# Mutating a minibinder against a VapC family toxin

The target is a type II toxin-antitoxin system VapC family toxin from Campylobacterota.

Target sequence: MQNNIFVDTNIVIDMCDNSRALHENSFSCITNYLEKDNCEIFINSDTLANVFYVLSNRSTLNEVEVLDKMMFVNDIFTLVSIESEDVVMALELCADGSTPHKDYEDAMQYVCSKKVDTDLIVTNDKGFVSLDIEIIGTK

Starting binder sequence: MSERLRRSVERVGKKLAALFKAIDDAGLTDDADVVAFLDRDPEAGQLYISALAALKKLSRHGIPLTDIDVSDDIRNLFRAILAEAQRRQ

A model of the two together, with the target as the first chain:
């Protein structure tokens, strides 16, 4: 049985930066899922742009080290492509006053998680909205 | 096999060889000690999960560990490490 795990950008950044409080927790959590048979772990394709920005501006990593971390992220995760229809769905969620989706980036992550039939979303963000998919933290 | 997949097979082989060398340089022979080393050493840990993830991706394309061009010692070490890590969960 295939288990599909979707990982929030902040967890990926935790894994890349050993000065972050949750580095070890998030690294260990993802390692444990990778070690399970029939688990596949996904991120949005645009998460790498966020990793580049955050590591370049909010870590002590130099330019070469940042690019090495981005290669590491690309190696361990399966990227979910973002299509125009995904953008439309995320924007519609944010615009729909009947849903709690307010943050476009989080809504896009939710939409992409649905595309790959995600069983579990990993995030420490209490504000991350999922209507139907289980959320766990790494704390 | 496509050129992209062939390149991926070569990269995984290099990661496994580098992992084996790191473990050997640390003088470790017991599987539990190796797993503990991978948990505490950032470079070795990163190399391990990168190799693991890449092997899982290749497996989804029908390419088993036996098709990776590394020695049997390297393949057997990796299998032992993964089995030990899974057992500790």
């Amino acid at each position: 049985m295939q288990n599909n795990i979707f990982v929030d950008t902040n967890i990926v950044i935790d894994m890349c930066d050993n000065s972050r409080a949750l580095h070890e927790n998030s690294f260990s959590c993802i390692t444990n899922y990778l070690e399970k048979d029939n688990c596949e772990i996904f991120i949005n394709s645009d998460t790498l742009a966020n990793v580049f920005y955050v590591l370049s501006n909010r870590s002590t990593l130099n330019e070469v080290e940042v690019l090495d971390k981005m290669m590491f992220v690309n190696d361990i995760f399966t990227l979910v492509s973002i299509e125009s229809e995904d953008v439309v769905m995320a924007l519609e969620l944010c615009a729909d006053g009947s849903t709690p989706h307010k943050d476009y980036e989080d809504a896009m992550q939710y939409v992409c998680s649905k595309k790959v039939d995600t069983d579990l979303i990993v995030t420490n963000d209490k504000g991350f909205v999922s209507l139907d998919i289980e959320i766990i933290g790494t704390k | 096999m496509s050129e992209r997949l062939r390149r991926s097979v070569e990269r995984v082989g290099k990661k496994l060889a580098a992992l084996f060398k790191a473990i050997d340089d640390a003088g470790l022979t017991d599987d539990a000690d190796v797993v503990a080393f991978l948990d505490r050493d950032p470079e070795a840990g990163q190399l391990y999960i990168s190799a693991l993830a890449a092997l899982k991706k290749l497996s989804r394309h029908g390419i088993p560990l036996t098709d990776i061009d590394v020695s049997d010692d390297i393949r057997n070490l990796f299998r032992a490490i993964l089995a030990e890590a899974q057992r500790r969960q």

All structures and outcomes here are computed predictions, and none has been checked by experiment.

## Mutant 1: I74V

I74 sits in helix 4 of the binder and makes no steady contact with the target. After I74V, the binder is predicted to bind as before. V74 makes no steady contact either, and the salt bridge from binder R11 to target D75 disappears at no apparent cost. The starting design remains the parent sequence, the best design so far and the basis for the next mutant.

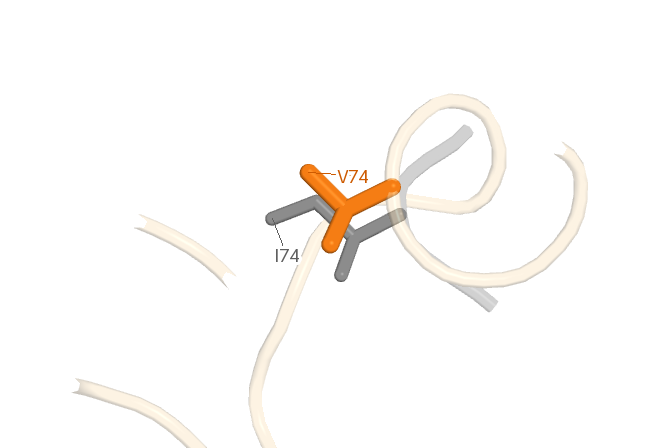
I74V, with the old side chain in gray and the new in orange; target residues, blue in close-ups, are too distant to appear here. Dashes in these pictures mark polar contacts in a single prediction; the text follows the consensus of the predictions, so the two can differ.

## Mutant 2: Y48R

Binder Y48, in helix 3, lies against target E35 and hydrogen-bonds to it. Y48R is predicted to render the binder neither more nor less potent at binding the target. Arginine forms a salt bridge with E35, so one favorable interaction probably replaces another. The parent sequence is unchanged.

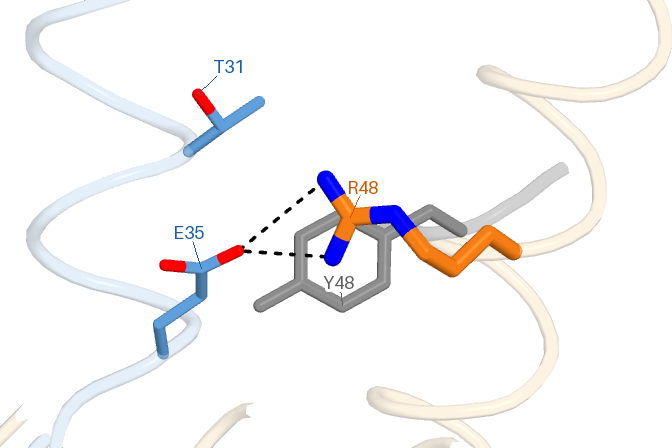
Y48R beside target T31 and E35.

## Mutant 3: I49W+K56E

In binder helix 3, I49 nestles among target F27, T31, L34, F72 and I76, while K56 hydrogen-bonds to the target backbone at L34, K36 and C39. With I49W+K56E, binding to the target drops sharply, per the model.

W49 keeps most of the hydrophobic contacts but loses I76, and E56 only grazes its former partners. Lysine can donate hydrogen bonds to backbone carbonyls and glutamate cannot, which may explain the loss, although tryptophan's bulk could contribute. Neither mutation is kept.

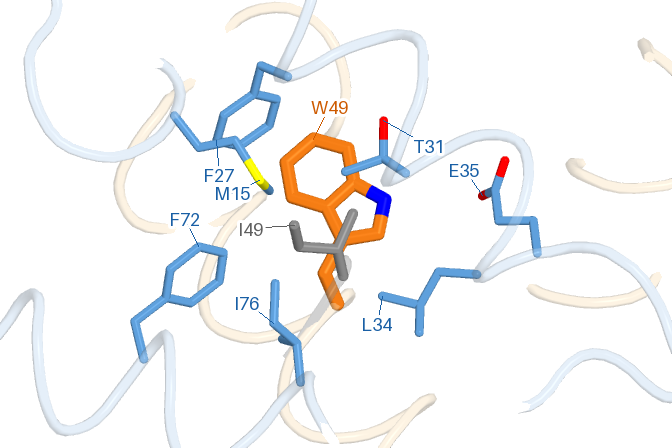
I49W among target M15, F27, T31, L34, F72 and I76.

## Mutant 4: Y48D

Y48D again replaces the binder tyrosine that hydrogen-bonds to target E35. After this mutation, the binder is expected to bind far more loosely. The model cannot place it reliably, so there are no new contacts to read. Since arginine is tolerated here, a reasonable inference is that aspartate's negative charge repels E35. Y48 stays.

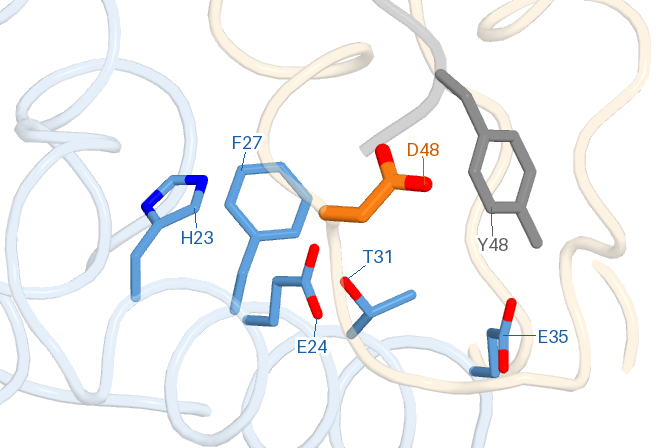
Y48D laid onto the parent's pose, near target F27, T31 and E35.

## Mutant 5: K15V+L82A

Binder K15, in helix 1, forms a salt bridge with target D75, and binder L82, in helix 4, rests on target E35. K15V+L82A renders the binder much less potent at binding the target, by prediction.

V15 hardly reaches D75, A82 has no steady contact, and binder A85 also leaves E35. Y48R loses the K15 bridge without harm, which casts suspicion on the shortened side chain at 82, but the two effects are not separated. Both mutations are discarded.

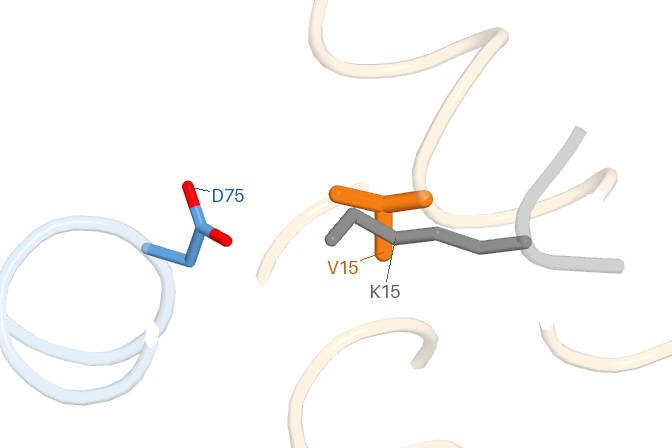
K15V next to target D75.

## Mutant 6: R11F+Y48K

Binder R11, in helix 1, pairs with target D75, and binder Y48 contacts target E35. With R11F+Y48K, modelled binding falls steeply.

F11 touches D75 without complementing its charge. K48 forms a salt bridge with E35, but binder I49 loses target F27 and I76. An apolar ring against a carboxylate and looser hydrophobic packing are both plausible causes. The parent sequence stands.

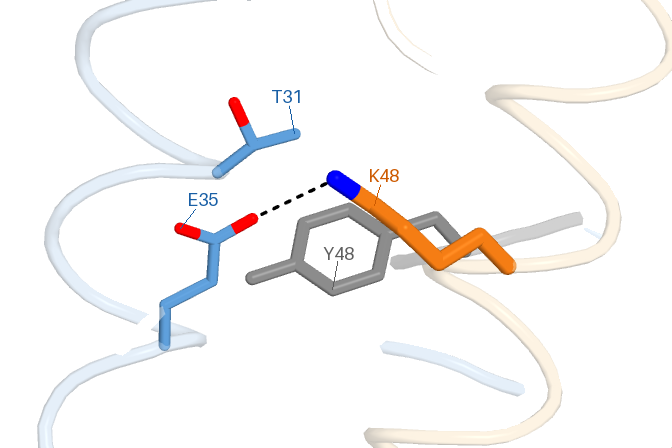
Y48K with target T31 and E35.

## Mutant 7: Y48N+A53L

Both positions lie in binder helix 3, where Y48 meets target E35 and A53 fits against target L34 and I76. After Y48N+A53L, the binder is predicted to bind much more weakly, and the pair is dropped.

No dependable bound structure emerges. Leucine may be too large for the space at 53, and asparagine may be too short to stand in for tyrosine.

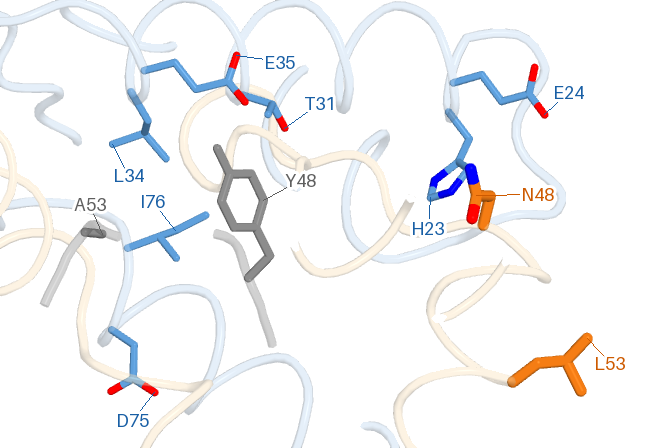
Y48N+A53L laid onto the parent's pose, near target L34, E35, D75 and I76.

## Mutant 8: R60F

Binder R60, in helix 3, lies along target E40 and forms a salt bridge with it. R60F is predicted to render the binder less potent at binding the target. Phenylalanine still touches E40 but carries no charge, which suggests that the ion pair matters beyond simple contact. R60 is retained.

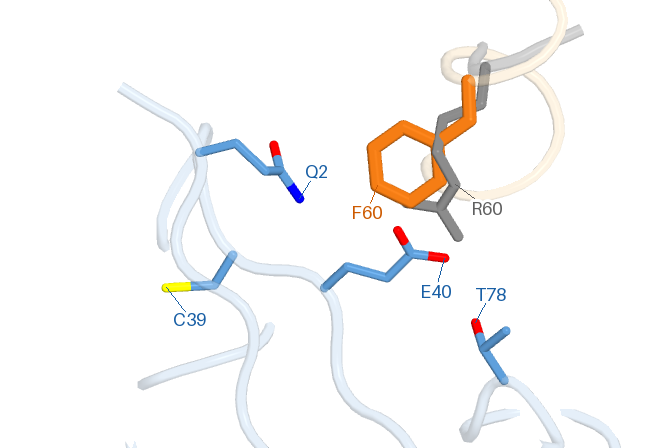
R60F near target Q2, C39, E40 and T78.

## Mutant 9: A54I

Binder A54, in helix 3, only brushes target D75. With A54I, binding to the target rises, per the model.

Isoleucine packs against D75, and binder K56 gains contact with target L34. The larger side chain probably fills space that alanine leaves empty; even a charged residue such as aspartate offers carbon atoms to pack against. A54I enters the parent sequence.

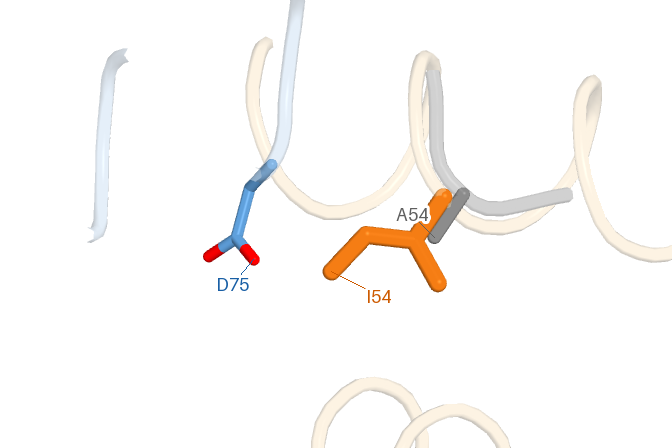
A54I beside target D75.

## Mutant 10: A22K+A53G

Binder A22, in helix 1, has no steady target contact, while binder A53 sits against target L34 and I76. After A22K+A53G, the binder is predicted to bind more tightly.

K22 does not engage the target, and G53 scarcely touches it. However, binder S50 now contacts and hydrogen-bonds to target D75, and binder I54 forms a backbone-to-backbone hydrogen bond with D75, while binder K57 loses its bond there. Removing a methyl group may let helix 3 settle closer, though neither mutation is tested alone. Both join A54I in the parent sequence.

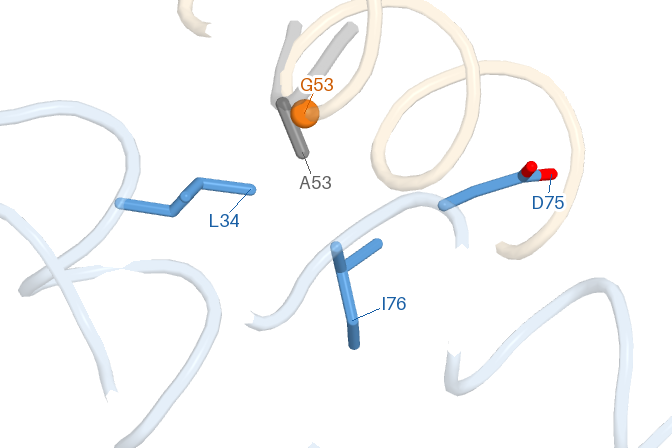
A53G facing target L34, D75 and I76.

## Mutant 11: R60I+A85I

In the new parent sequence, binder R60 pairs with target E40 and hydrogen-bonds to target T78. Binder A85, in helix 4, just grazes target E35. R60I+A85I is expected to render the binder far less potent at binding the target.

I60 touches E40 but loses the polar interactions, echoing R60F. I85 reaches E35, yet binder L82 leaves that residue and binder Q89 leaves target N32. Lost charge pairing and a displaced helix 4 could both contribute. Neither mutation is carried forward.

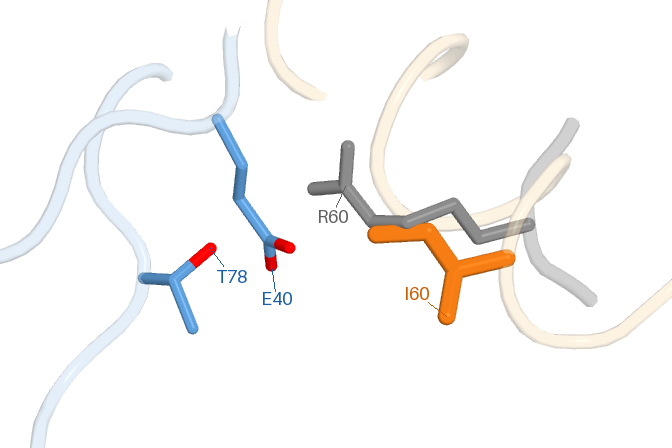
R60I with target E40 and T78.

## Mutant 12: R11E+A85V

Binder R11 now rests on target M71 as well as pairing with target D75, and binder A85 is at the edge of target E35. With R11E+A85V, computed binding drops.

E11 has no steady contact and may be repelled by D75, although binder K15 picks up a salt bridge there. V85 meets E35 while binder L82, Q86 and Q89 lose contacts. As with A85I, a branched side chain may crowd this end of the binder. The pair is set aside.

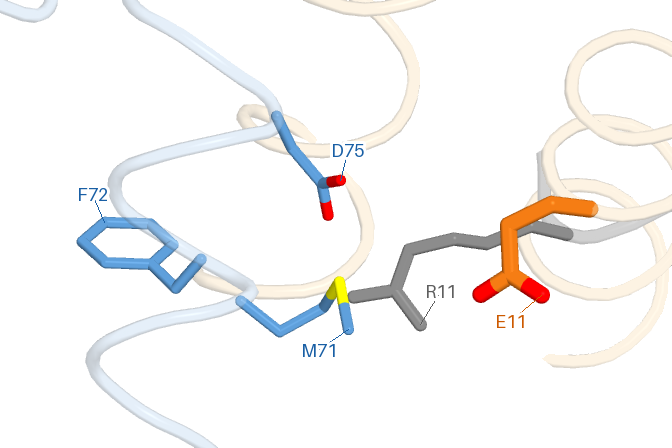
R11E near target M71, F72 and D75.

## Mutant 13: V9A+I49L

Binder V9, in helix 1, has no lasting target contact, whereas binder I49 occupies the hydrophobic patch around target F27 and F72. After V9A+I49L, the binder is expected to bind as before.

A9 stays off the target. L49 holds target F27, T31 and F72 but not L34 or I76. Leucine's similar size and hydrophobicity presumably suffice. The parent sequence is unchanged.

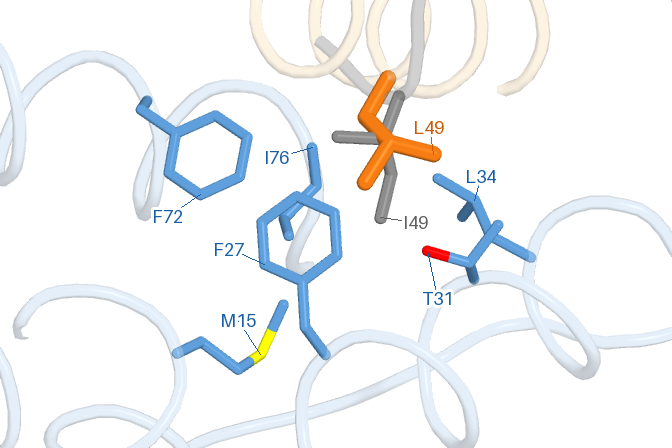
I49L among target F27, T31, L34, F72 and I76.

## Mutant 14: I49L+I74V

Here the same mutation in the hydrophobic patch is paired with one at binder I74, which lacks a steady target contact. I49L+I74V renders the binder neither more nor less potent in predicted binding.

This time L49 keeps all of isoleucine's partners, and V74 gains none. The backbone bond from binder I54 to target D75 is lost, but binder K57 regains its bond to D75, perhaps in compensation. Neither mutation is adopted.

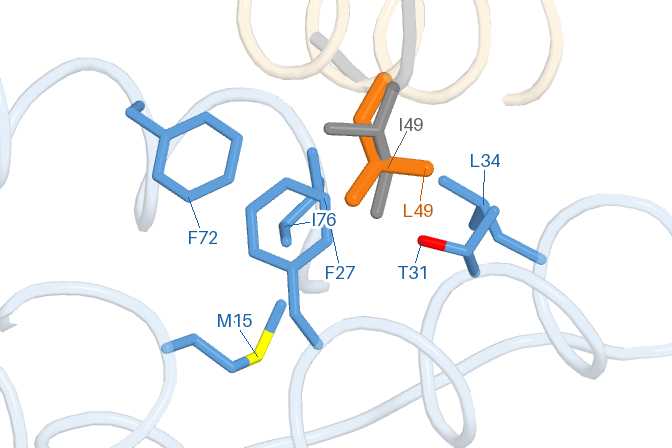
I49L with target M15, F27, T31, L34, F72 and I76.

## Mutant 15: S8A+I49L

Binder S8, in helix 1, has no steady partner on the target, and binder I49 fills the hydrophobic patch. With S8A+I49L, binding holds steady, per the model, and the parent sequence stays.

A8 adds no contact, and L49 touches target F27, T31 and F72. Every I49L mutant loses the backbone bond between binder I54 and target D75 without a clear penalty, so that bond alone is unlikely to explain the gain from A22K+A53G.

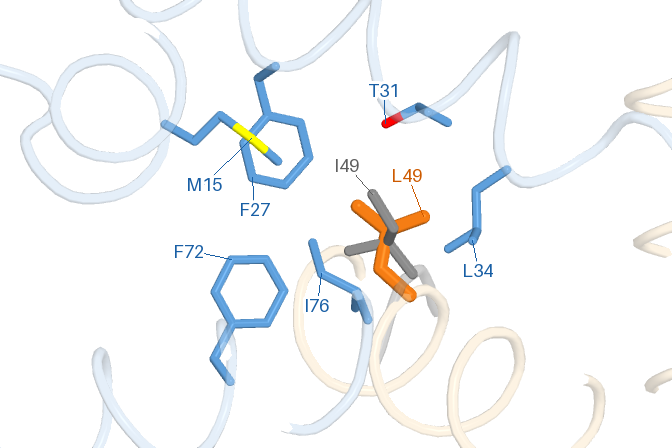
I49L surrounded by target F27, T31, L34, F72 and I76.

## Mutant 16: Q86Y

Binder Q86, in helix 4, hydrogen-bonds to target D37 and to the backbone of target E35. After Q86Y, the binder is predicted to bind more loosely.

Tyrosine loses those bonds and only skims E35, and binder L82 also slips off E35. The rigid ring probably cannot place its hydroxyl where glutamine's flexible side chain places its amide. Q86 is kept.

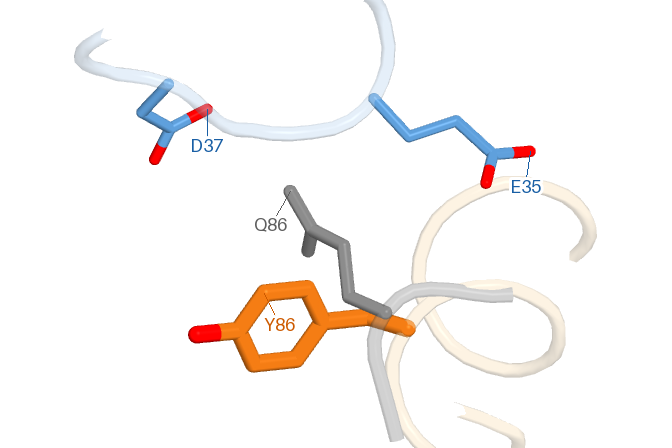
Q86Y beside target E35 and D37.

## Mutant 17: G53V

Binder G53 lies close to target L34, D75 and I76 with very little contact. G53V is predicted to render the binder far less potent at binding the target.

Valine packs against L34 and I76, but binder S50 loses its hold on D75 and binder I54 loses its backbone bond. The branched side chain seems to wedge helix 3 away, a reading consistent with Y48N+A53L. More contact at one residue can thus cost its neighbors theirs. G53 remains.

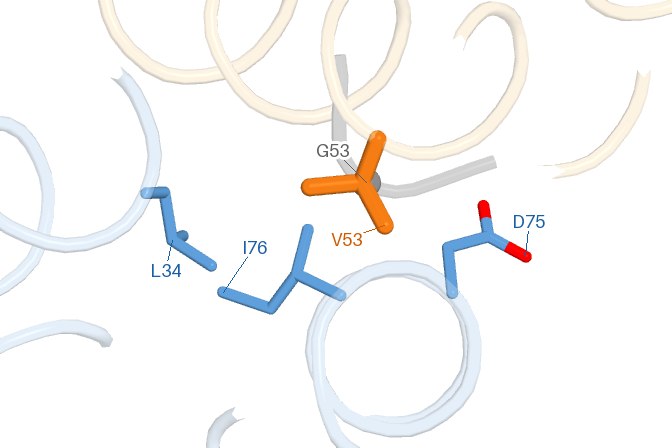
G53V facing target L34, D75 and I76.

## Mutant 18: K57M

Binder K57, in helix 3, hydrogen-bonds to the target backbone at N74 and F77. With K57M, modelled binding holds steady.

Methionine makes no lasting contact, and nothing visibly replaces the lost bonds, so the contacts do not explain the result. Possibly those bonds only just repay the cost of stripping water from lysine. The parent sequence keeps K57.

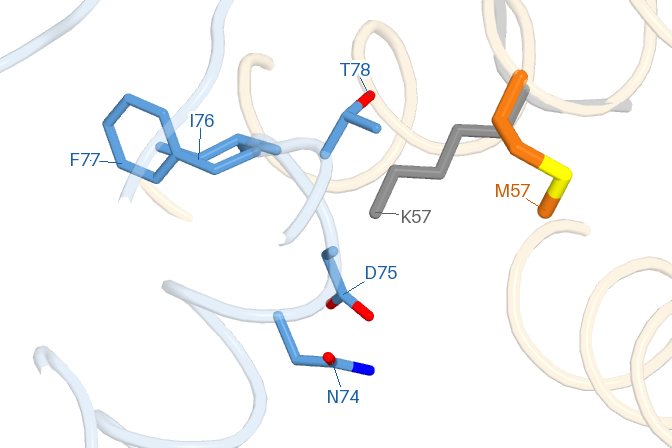
K57M near target N74, D75, I76, F77 and T78.

## The final design: A22K+A53G+A54I

The best design overall is mutant 10, which carries A22K+A53G+A54I. It is predicted to bind more tightly than the starting binder, with a confidently modelled interface.

Final binder sequence: MSERLRRSVERVGKKLAALFKKIDDAGLTDDADVVAFLDRDPEAGQLYISALGILKKLSRHGIPLTDIDVSDDIRNLFRAILAEAQRRQ

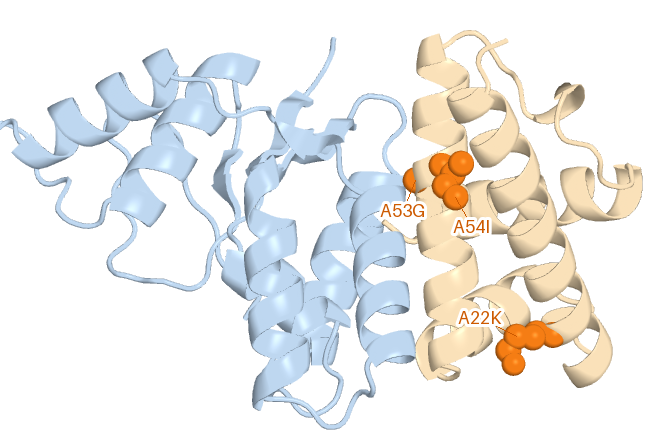
The final complex, with the target in pale blue, the binder in pale orange and the side chains changed by A22K+A53G+A54I as orange spheres.

## What this target wants from a binder

The predictions favor a close fit of binder helix 3 against the target. Position 49 suits a medium aliphatic residue, isoleucine or leucine, on the patch formed by target F27, T31, L34, F72 and I76. Position 53 should stay very small, with glycine in the best design. Isoleucine at 54 packs on target D75 and is the only single mutation that improves predicted binding.

Around this core, the predictions favor positive charges and hydrogen-bond donors: arginine at binder 60 for target E40, tyrosine or arginine at 48 for target E35, and glutamine at 86 for target D37 and the E35 backbone. Binder R11, K56, L82 and a small residue at 85 also look worth keeping, though that evidence comes only from double mutants. Binder positions 8, 9, 57 and 74 tolerate the mutations tried.

The predictions disfavor bulk at binder 53, hydrophobic replacements at 60, tyrosine at 86, and acidic side chains facing the target's carboxylates or backbone carbonyls, most clearly at 48.